# Mutations in a minibinder modelled against Mini-ribonuclease 3

The target was Mini-ribonuclease 3 from a Clostridiales bacterium: MYSPLVWAYIGDAVYELRVRERLIEKSYAKPHTLHLRSIKLVNAKKQARILEGLEETLTEEEKTIARRARNTKNFHVPKGTSVAEYAKSTALEAVLGYHHINGNEKRKEEILEKIIILIEQNN

The starting design was a 65-residue minibinder: EYVPPSDAFLREPRGVFKARRQGLISPAEAAAIARRGLRFLRENPVHPRIREIATRQNQFYVDEQ

The predicted pose of the binder on its target:
């Protein structure tokens, strides 16, 4: 069984790539420009707010995964981000990584679609 | 049996690419690490679903340079 940190590492990739795909769907851009646009959407503060918006839709299994990830010690919380915000971002990523690794594609895509809706509503 | 990616591959829990997004390392530094990551993924028995998504992310940072 993989640790919550491995799940969060993979979930970071799942989240970032989906955000970049969405930005490409909306307009053409070179890789560097996509990077600059994605920074606003792929950060711990934004991910913490997204997790808060998803919490009622999570299954009991997903809530357990999120709790395990929140309880993992972290040594490098970004400046300007609270410990609580960083823990929530890790939890969101861990849920995504868990579903990706286990091949739960339908549920992974359901969660990602809700993420995109939340991102676009806050514009 | 697959093994988890090595500590060198996961040196930070969320990887070097979080550092790049935070402005802590340059595009060239991220690209160099991403090329080593692609080599690691090619040379090691990494879980196929990890290899798939990690390869795509590493390739993006190579291409950003």
């Amino acid at each position: 069984m993989y640790s919550p940190l491995v799940w969060a590492y993979i979930g970071d990739a799942v989240y970032e790539l989906r955000v970049r795909e969405r930005l490409i769907e909306k307009s053409y851009a070179k890789p560097h420009t996509l990077h600059l646009r994605s920074i606003k959407l792929v950060n711990a503060k934004k991910q913490a707010r997204i997790l808060e918006g998803l919490e009622e839709t999570l299954t009991e299994e997903e809530k357990t995964i999120a709790r395990r990830a929140r309880n993992t010690k972290n040594f490098h919380v970004p400046k300007g981000t609270s410990v609580a915000e960083y823990a929530k971002s890790t939890a969101l990523e861990a849920v995504l990584g868990y579903h990706h690794i286990n091949g739960n594609e339908k549920r992974k895509e359901e969660i990602l679609e809700k993420i995109i809706i939340l991102i676009e509503q806050n514009n | 049996e697959y093994v988890p990616p090595s500590d060198a591959f996961l040196r930070e829990p969320r990887g070097v690419f979080k550092a790049r997004r935070q402005g802590l390392i340059s595009p060239a530094e991220a690209a160099a690490i991403a090329r080593r990551g692609l080599r690691f993924l090619r040379e090691n028995p990494v879980h196929p679903r990890i290899r798939e998504i990690a390869t795509r992310q590493n390739q993006f940072y190579v291409d950003e340079q």

The site was largely helical. The binder's first helix lay against a hydrophobic patch at target Val6 and Tyr9 and the acidic target residues Asp12, Glu16 and Glu93. Its third helix ran from target His100 and Ile101, across Ile10, Ala13 and Leu17, to Arg20 and His35.

All structures and binding outcomes described here were computed, with no affinity measurements behind them. Each mutant was made from, and compared with, the best design up to that point, termed the incumbent.

## Ile50Val

As a result of Ile50Val, predicted affinity decreased. In the binder's third helix, isoleucine had packed against target Tyr2, Ile10 and Ile101. Valine, one carbon shorter, no longer reached Tyr2, and neighbouring binder Arg49 lost its packing on target Ile101 and Gly103. This hydrophobic patch appeared to need the longer side chain, and the starting design was retained.

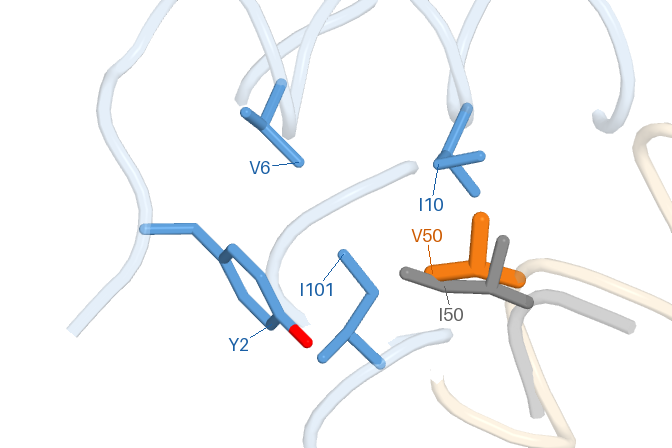
Ile50Val near target Tyr2, Ile10 and Ile101, with the old side chain gray, the new one orange and target residues blue. In every panel, a dashed line is a polar contact in that particular model; the discussion ignores those that don't recur across predictions.

## Leu10Ala

Modelled binding moved upward after Leu10Ala, and this mutant became the incumbent. In the first helix, alanine kept leucine's contacts with target Val6 and Tyr9 and added Leu5. Binder Pro5 also settled against target Tyr2 and Val6, while binder Asp7 hydrogen-bonded to target Ser3. Removing bulk may have allowed the binder's N-terminal end to approach more closely.

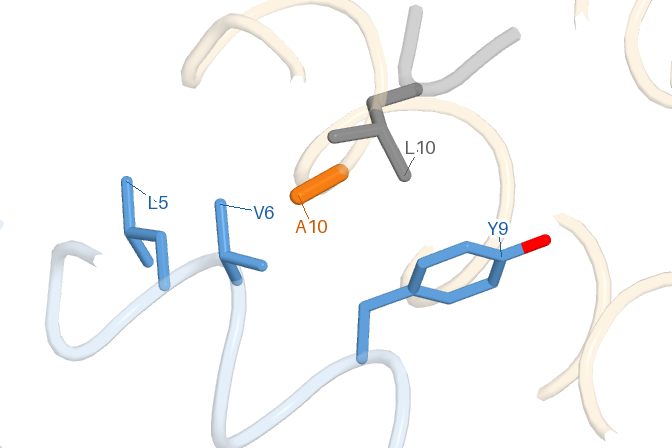
Leu10Ala beside target Leu5, Val6 and Tyr9.

## Lys18Arg + Arg20His + Leu24Phe

Lys18Arg + Arg20His + Leu24Phe was a probable impairment and was discarded. Binder Lys18, in the first helix, had formed salt bridges with target Asp12 and Glu93. Arginine kept the Glu93 bridge and hydrogen-bonded to target Ser89, but lost Asp12. The new His20 and loop residue Phe24 packed on target His35 and Lys79, respectively, which their predecessors had only grazed. The lost bridge may have outweighed this packing, although no mutation was tested alone.

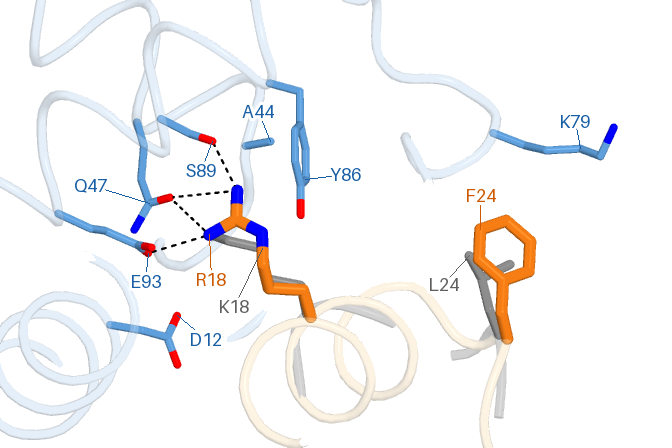
Lys18Arg and Leu24Phe with target residues including Asp12, Lys79, Ser89 and Glu93.

## Arg21His + Tyr61Lys

With Arg21His + Tyr61Lys, predicted affinity fell sharply, and no reliable complex was obtained. Binder Arg21 had bridged target Asp12 and Glu16 from the first helix, while binder Tyr61 hydrogen-bonded to the same Glu16 from the third. Histidine is shorter than arginine and usually uncharged, and lysine lacks tyrosine's ring. Disturbing both partners of Glu16 was a plausible cause.

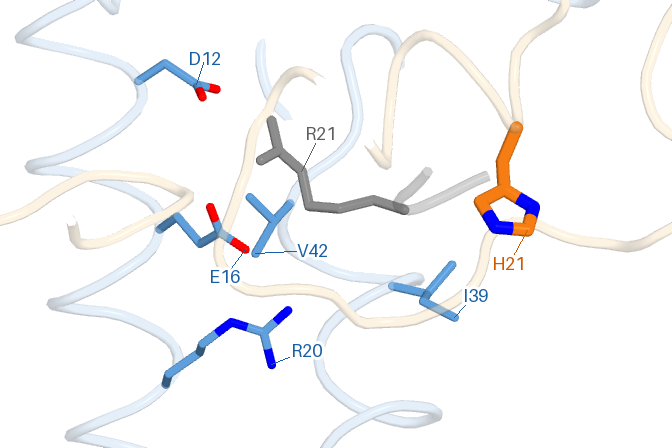
Arg21His laid onto the earlier design's pose, near target Asp12, Glu16 and Val42.

## Arg14Tyr + Arg21Leu + Arg56Asn

Computed binding moved far downward after Arg14Tyr + Arg21Leu + Arg56Asn, leaving no credible pose. Each binder arginine had paired with target carboxylates: Arg14 with Glu93, Arg21 with Asp12 and Glu16, and Arg56, in the third helix, with Glu21. The neutral replacements could not form salt bridges with this acidic surface, which probably mattered, though their separate costs were unresolved.

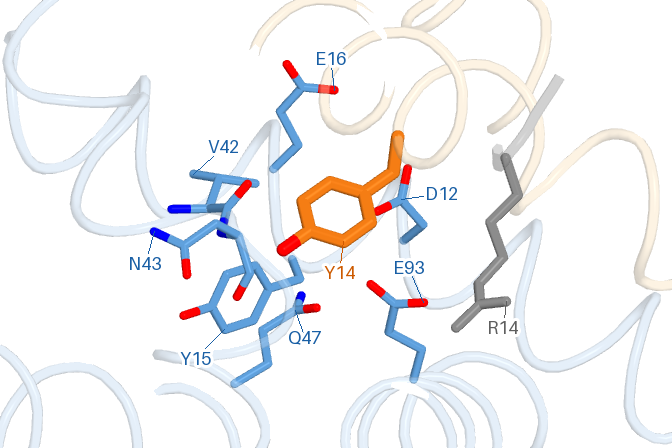
Arg14Tyr laid onto the earlier design's pose, with target residues including Asp12, Gln47 and Glu93.

## Ala54Leu + Phe60Ile

Ala54Leu + Phe60Ile was a probable improvement, and both third-helix mutations were carried forward. Alanine had touched only target Tyr9, whereas leucine also reached Ile10. Isoleucine kept phenylalanine's packing on target Arg20 and added Leu17. Binder Arg20 gained a hydrogen bond to target His35, while binder Pro4 and Pro5 lost contacts. The aliphatic pair seemed to fit this nonpolar stretch better, but the comparison could not divide the credit.

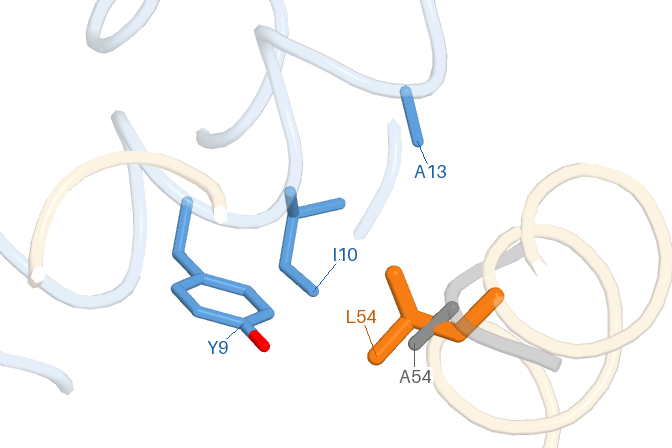
Ala54Leu beside target Tyr9, Ile10 and Ala13.

## Glu1Gln + Leu24Glu

Predicted affinity held after Glu1Gln + Leu24Glu, and the incumbent stayed. Binder Glu1 had rested on target Tyr2, a contact glutamine did not sustain. Neither leucine nor glutamate engaged the target consistently from position 24. Both positions lay in loops, where limited contact may explain why changes in charge mattered little.

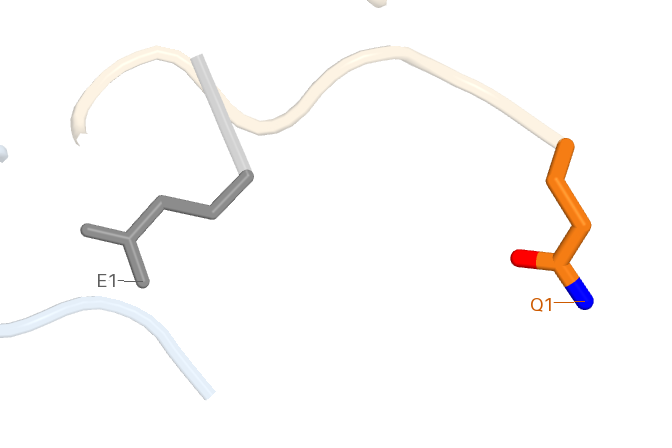
Glu1Gln, with the old binder laid onto the new pose and no target residue close enough to draw.

## Arg14Gly

Modelled binding moved neither up nor down after Arg14Gly, which was not adopted. In the incumbent, this first-helix arginine packed on target Leu5, Tyr86 and Thr90 and hydrogen-bonded to Thr90, but no longer bridged Glu93. Glycine merely brushed target Tyr9 and Asp12, and binder Lys18 lost its bridge to Asp12. The contacts did not explain why these losses were tolerated.

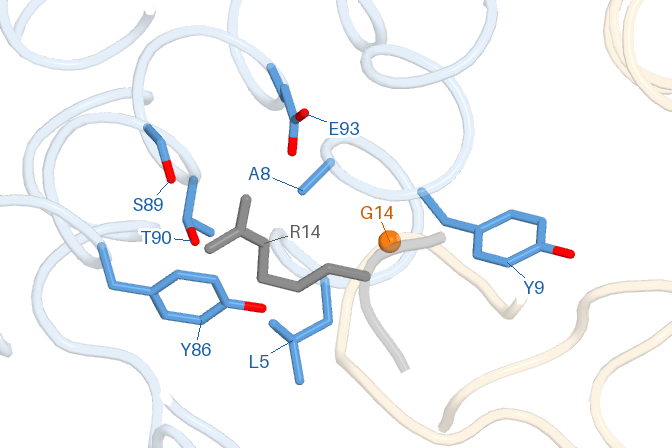
Arg14Gly near target Leu5, Tyr86, Thr90 and Glu93.

## Ala10Val + Arg14Lys + Glu64Ile

Ala10Val + Arg14Lys + Glu64Ile was a probable impairment, and a severe one, with no dependable pose. In the incumbent, binder Ala10 lacked a persistent contact, Arg14 lay against target Thr90, and Glu64 only grazed target His35. Since position 14 had tolerated glycine, losing arginine was an unlikely sole cause. Valine's branching might have crowded the first helix against the target, but this remained conjecture.

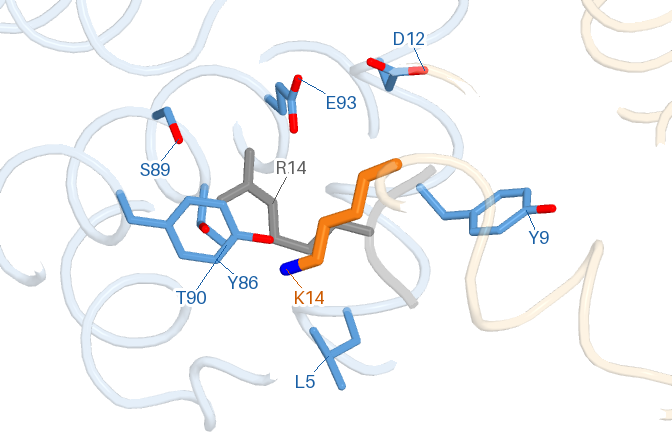
Arg14Lys laid onto the earlier design's pose, near target Tyr86, Thr90 and Glu93.

## Glu1Gln

With Glu1Gln alone, predicted affinity was essentially unchanged, as was the incumbent. Replacing the carboxylate with an amide again removed packing on target Tyr2, suggesting that this contact at the binder's terminus contributed little.

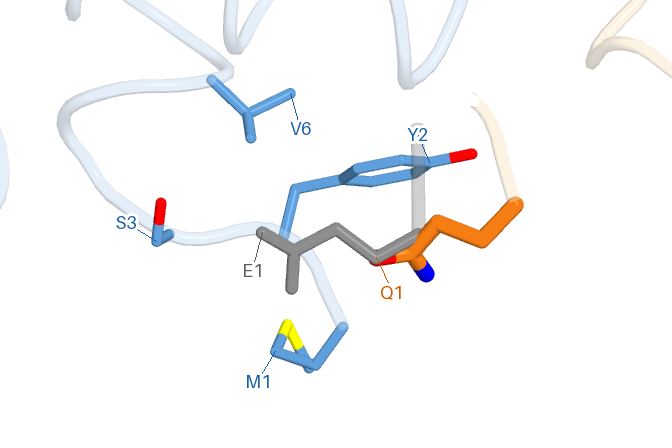
Glu1Gln near target Met1, Tyr2, Ser3 and Val6.

## Ile60Gln

Computed binding dropped steeply after Ile60Gln, and the mutant could not be placed reliably on the target. Isoleucine had packed against target Leu17 and Arg20, whose long side chain offers a nonpolar stem. Because phenylalanine had also been accommodated here, the position appeared to require hydrophobic character, which glutamine's amide could not supply, more than one particular shape.

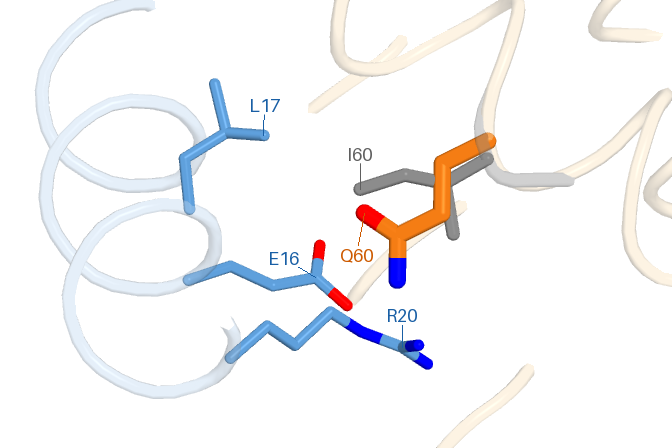
Ile60Gln laid onto the earlier design's pose, beside target Glu16, Leu17 and Arg20.

## Leu54Ala

The reversion Leu54Ala was a probable impairment, so leucine was kept. Alanine still touched target Tyr9 but lost Ile10, and binder Arg20 lost its hold on target His35. Recovered contacts near the binder's N-terminus evidently did not compensate. With Ile60 unchanged, this mutant isolated a predicted benefit of Leu54, most simply attributed to fuller hydrophobic packing.

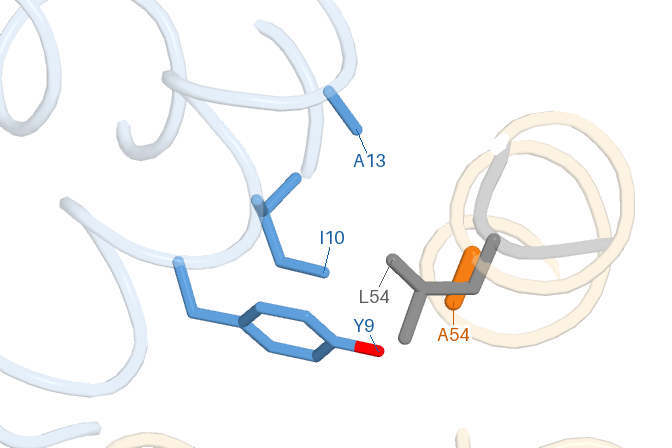
Leu54Ala beside target Tyr9, Ile10 and Ala13.

## Tyr61Leu

As a result of Tyr61Leu, predicted affinity decreased greatly, and no trustworthy pose remained. This third-helix tyrosine had both packed on target Glu16 and hydrogen-bonded to it. Leucine preserved hydrophobicity but offered neither an aromatic ring nor a hydroxyl, suggesting that nonpolar bulk alone was inadequate beside this carboxylate.

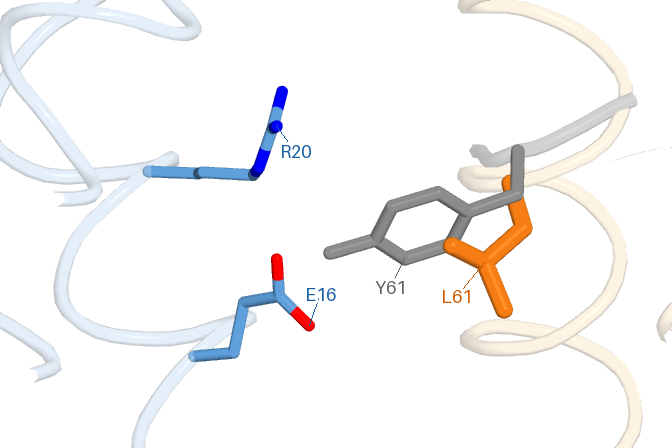
Tyr61Leu laid onto the earlier design's pose, beside target Glu16 and Arg20.

## Glu64Gln

Modelled binding stayed level after Glu64Gln, which was not carried forward. Near the end of the third helix, glutamate had scarcely met target His35, whereas glutamine packed on it and formed a hydrogen bond. Such a bond at the edge of the site may gain little over hydrogen bonding to water.

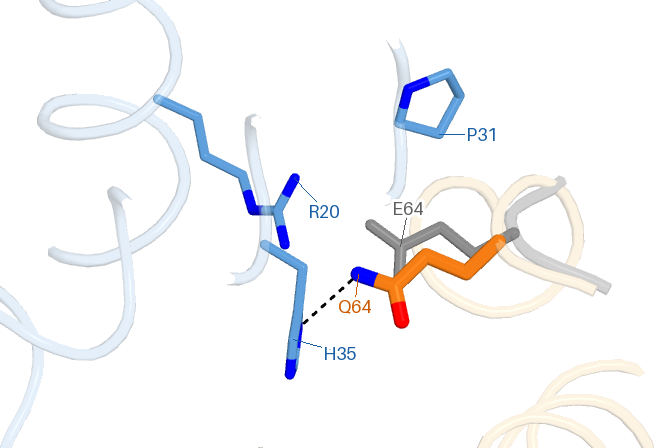
Glu64Gln near target Arg20, Pro31 and His35.

## Glu1Met + Arg11Leu + Arg21Lys

Glu1Met + Arg11Leu + Arg21Lys was predicted to impair binding severely and yielded no reliable complex. Binder Glu1 and Arg11 had made only peripheral contacts, with target Tyr2 and His76 respectively. Binder Arg21, by contrast, had bridged target Asp12 and Glu16 and packed on Ile39 and Val42. Lysine retains the charge but lacks the broad guanidinium group that can span neighbouring carboxylates, making Arg21Lys the likeliest, though unproven, cause.

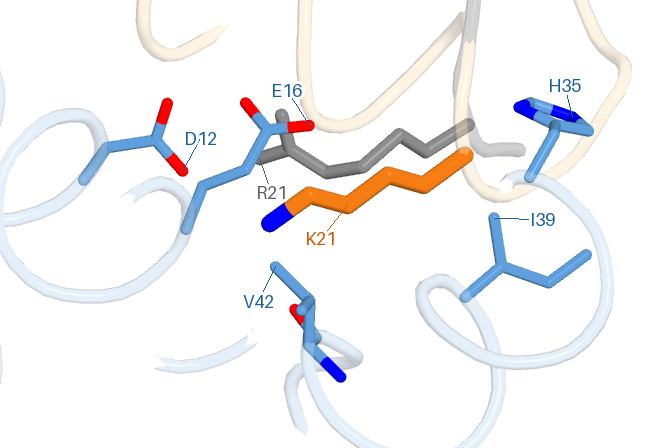
Arg21Lys laid onto the earlier design's pose, near target Asp12, Glu16, Ile39 and Val42.

## Tyr2Lys + Arg21Val + Arg49Lys

Predicted affinity fell heavily with Tyr2Lys + Arg21Val + Arg49Lys, and the pose was again uncertain. Binder Tyr2, in the N-terminal loop, had only skimmed the target. Binder Arg49 had hydrogen-bonded to the backbone of target His100 and bridged Glu105, despite the nearby positive charge of target Lys108. Lysine might have preserved that bridge, whereas valine at position 21 could not pair with target Asp12 or Glu16. That loss might have sufficed, leaving the effect of Arg49Lys unknown.

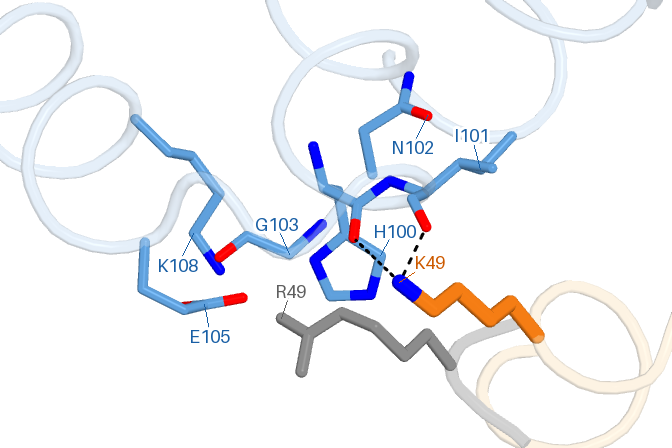
Arg49Lys near target His100, Gly103, Glu105 and Lys108.

## Pro13His + Gln22Ala + Leu24Glu

Computed binding moved upward after Pro13His + Gln22Ala + Leu24Glu, giving a new incumbent. In the first helix, histidine packed on target Tyr9, which proline had only brushed, and alanine kept glutamine's contact with target Pro78. Where leucine had made no lasting contact, binder Glu24 packed on Pro78 and hydrogen-bonded to target His76 and the Lys79 backbone. Some packing was lost, including that of binder Ile60 on target Leu17.

Leu24Glu had earlier made no difference alongside Glu1Gln, so its engagement of this target loop may have depended on the accompanying mutations. None could be credited individually.

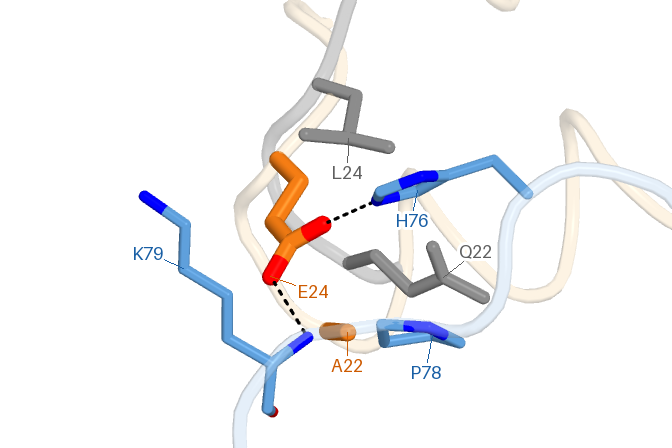
Leu24Glu and Gln22Ala beside target His76, Pro78 and Lys79.

## Arg21Ile + Ile60Thr + Tyr61Asn

Arg21Ile + Ile60Thr + Tyr61Asn was a probable impairment of large size and was discarded. Binder Ile21 packed on target His35 and Ile39, but arginine's bridges to Asp12 and Glu16 were gone. Binder Thr60 hardly reached target Arg20, and Asn61 did not replace tyrosine's contacts with Glu16. Binder Arg11 also lost its packing on target Lys73 and Asn74. The result was consistent with the earlier single mutants at positions 60 and 61, although any of these mutations could have contributed.

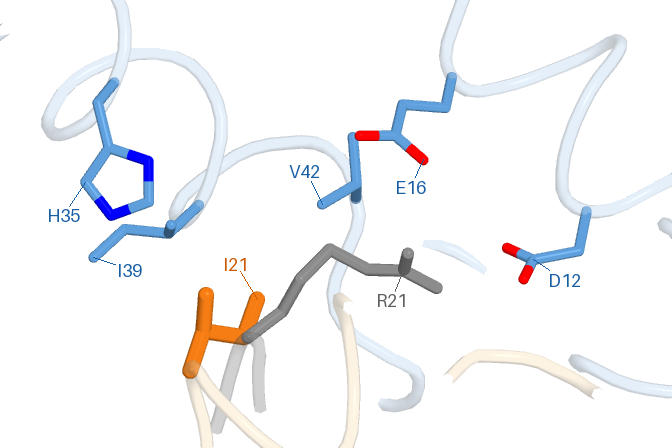
Arg21Ile near target Asp12, Glu16, His35 and Ile39.

## The final design

The best design carried Leu10Ala + Pro13His + Gln22Ala + Leu24Glu + Ala54Leu + Phe60Ile. It was predicted to bind far better than the starting design, through a confidently modelled interface.

Its sequence was: EYVPPSDAFAREHRGVFKARRAGEISPAEAAAIARRGLRFLRENPVHPRIREILTRQNQIYVDEQ

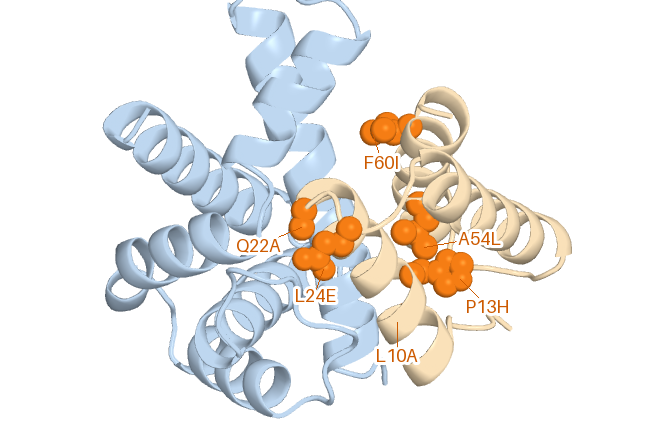
The final complex, with the target pale blue, the binder pale orange and side chains that differ from the start shown as orange spheres.

## What the target favored in a binder

The predictions favored a hydrophobic face on the binder's third helix, with Ile50 and Leu54 against target Ile10 and its neighbours, and a nonpolar residue at position 60 against target Arg20. Shortening either of the first two, or introducing glutamine at the third, weakened modelled binding. Binder position 10, facing target Val6 and Tyr9, instead favored alanine over leucine.

At the target's acidic patch, the predictions favored binder Tyr61 against Glu16 and binder Arg21 across Asp12 and Glu16. Every mutant lacking Arg21 fared far worse, including the one with lysine, although all carried other mutations. Binder Lys18, paired with target Asp12 and Glu93, also seemed worth preserving, on weaker evidence. Binder Ile53 and Gln57 lay within the interface but were never varied, and Arg49 and Arg56 were never changed alone.

At the periphery, the predictions favored binder His13, Ala22 and Glu24 as a set, with the glutamate engaging target His76 to Lys79. Positions 1, 14 and 64 each tolerated a substitution without predicted gain. The changes most clearly to be avoided were those that reduced the third helix's hydrophobic packing or deprived target Glu16 of its partners.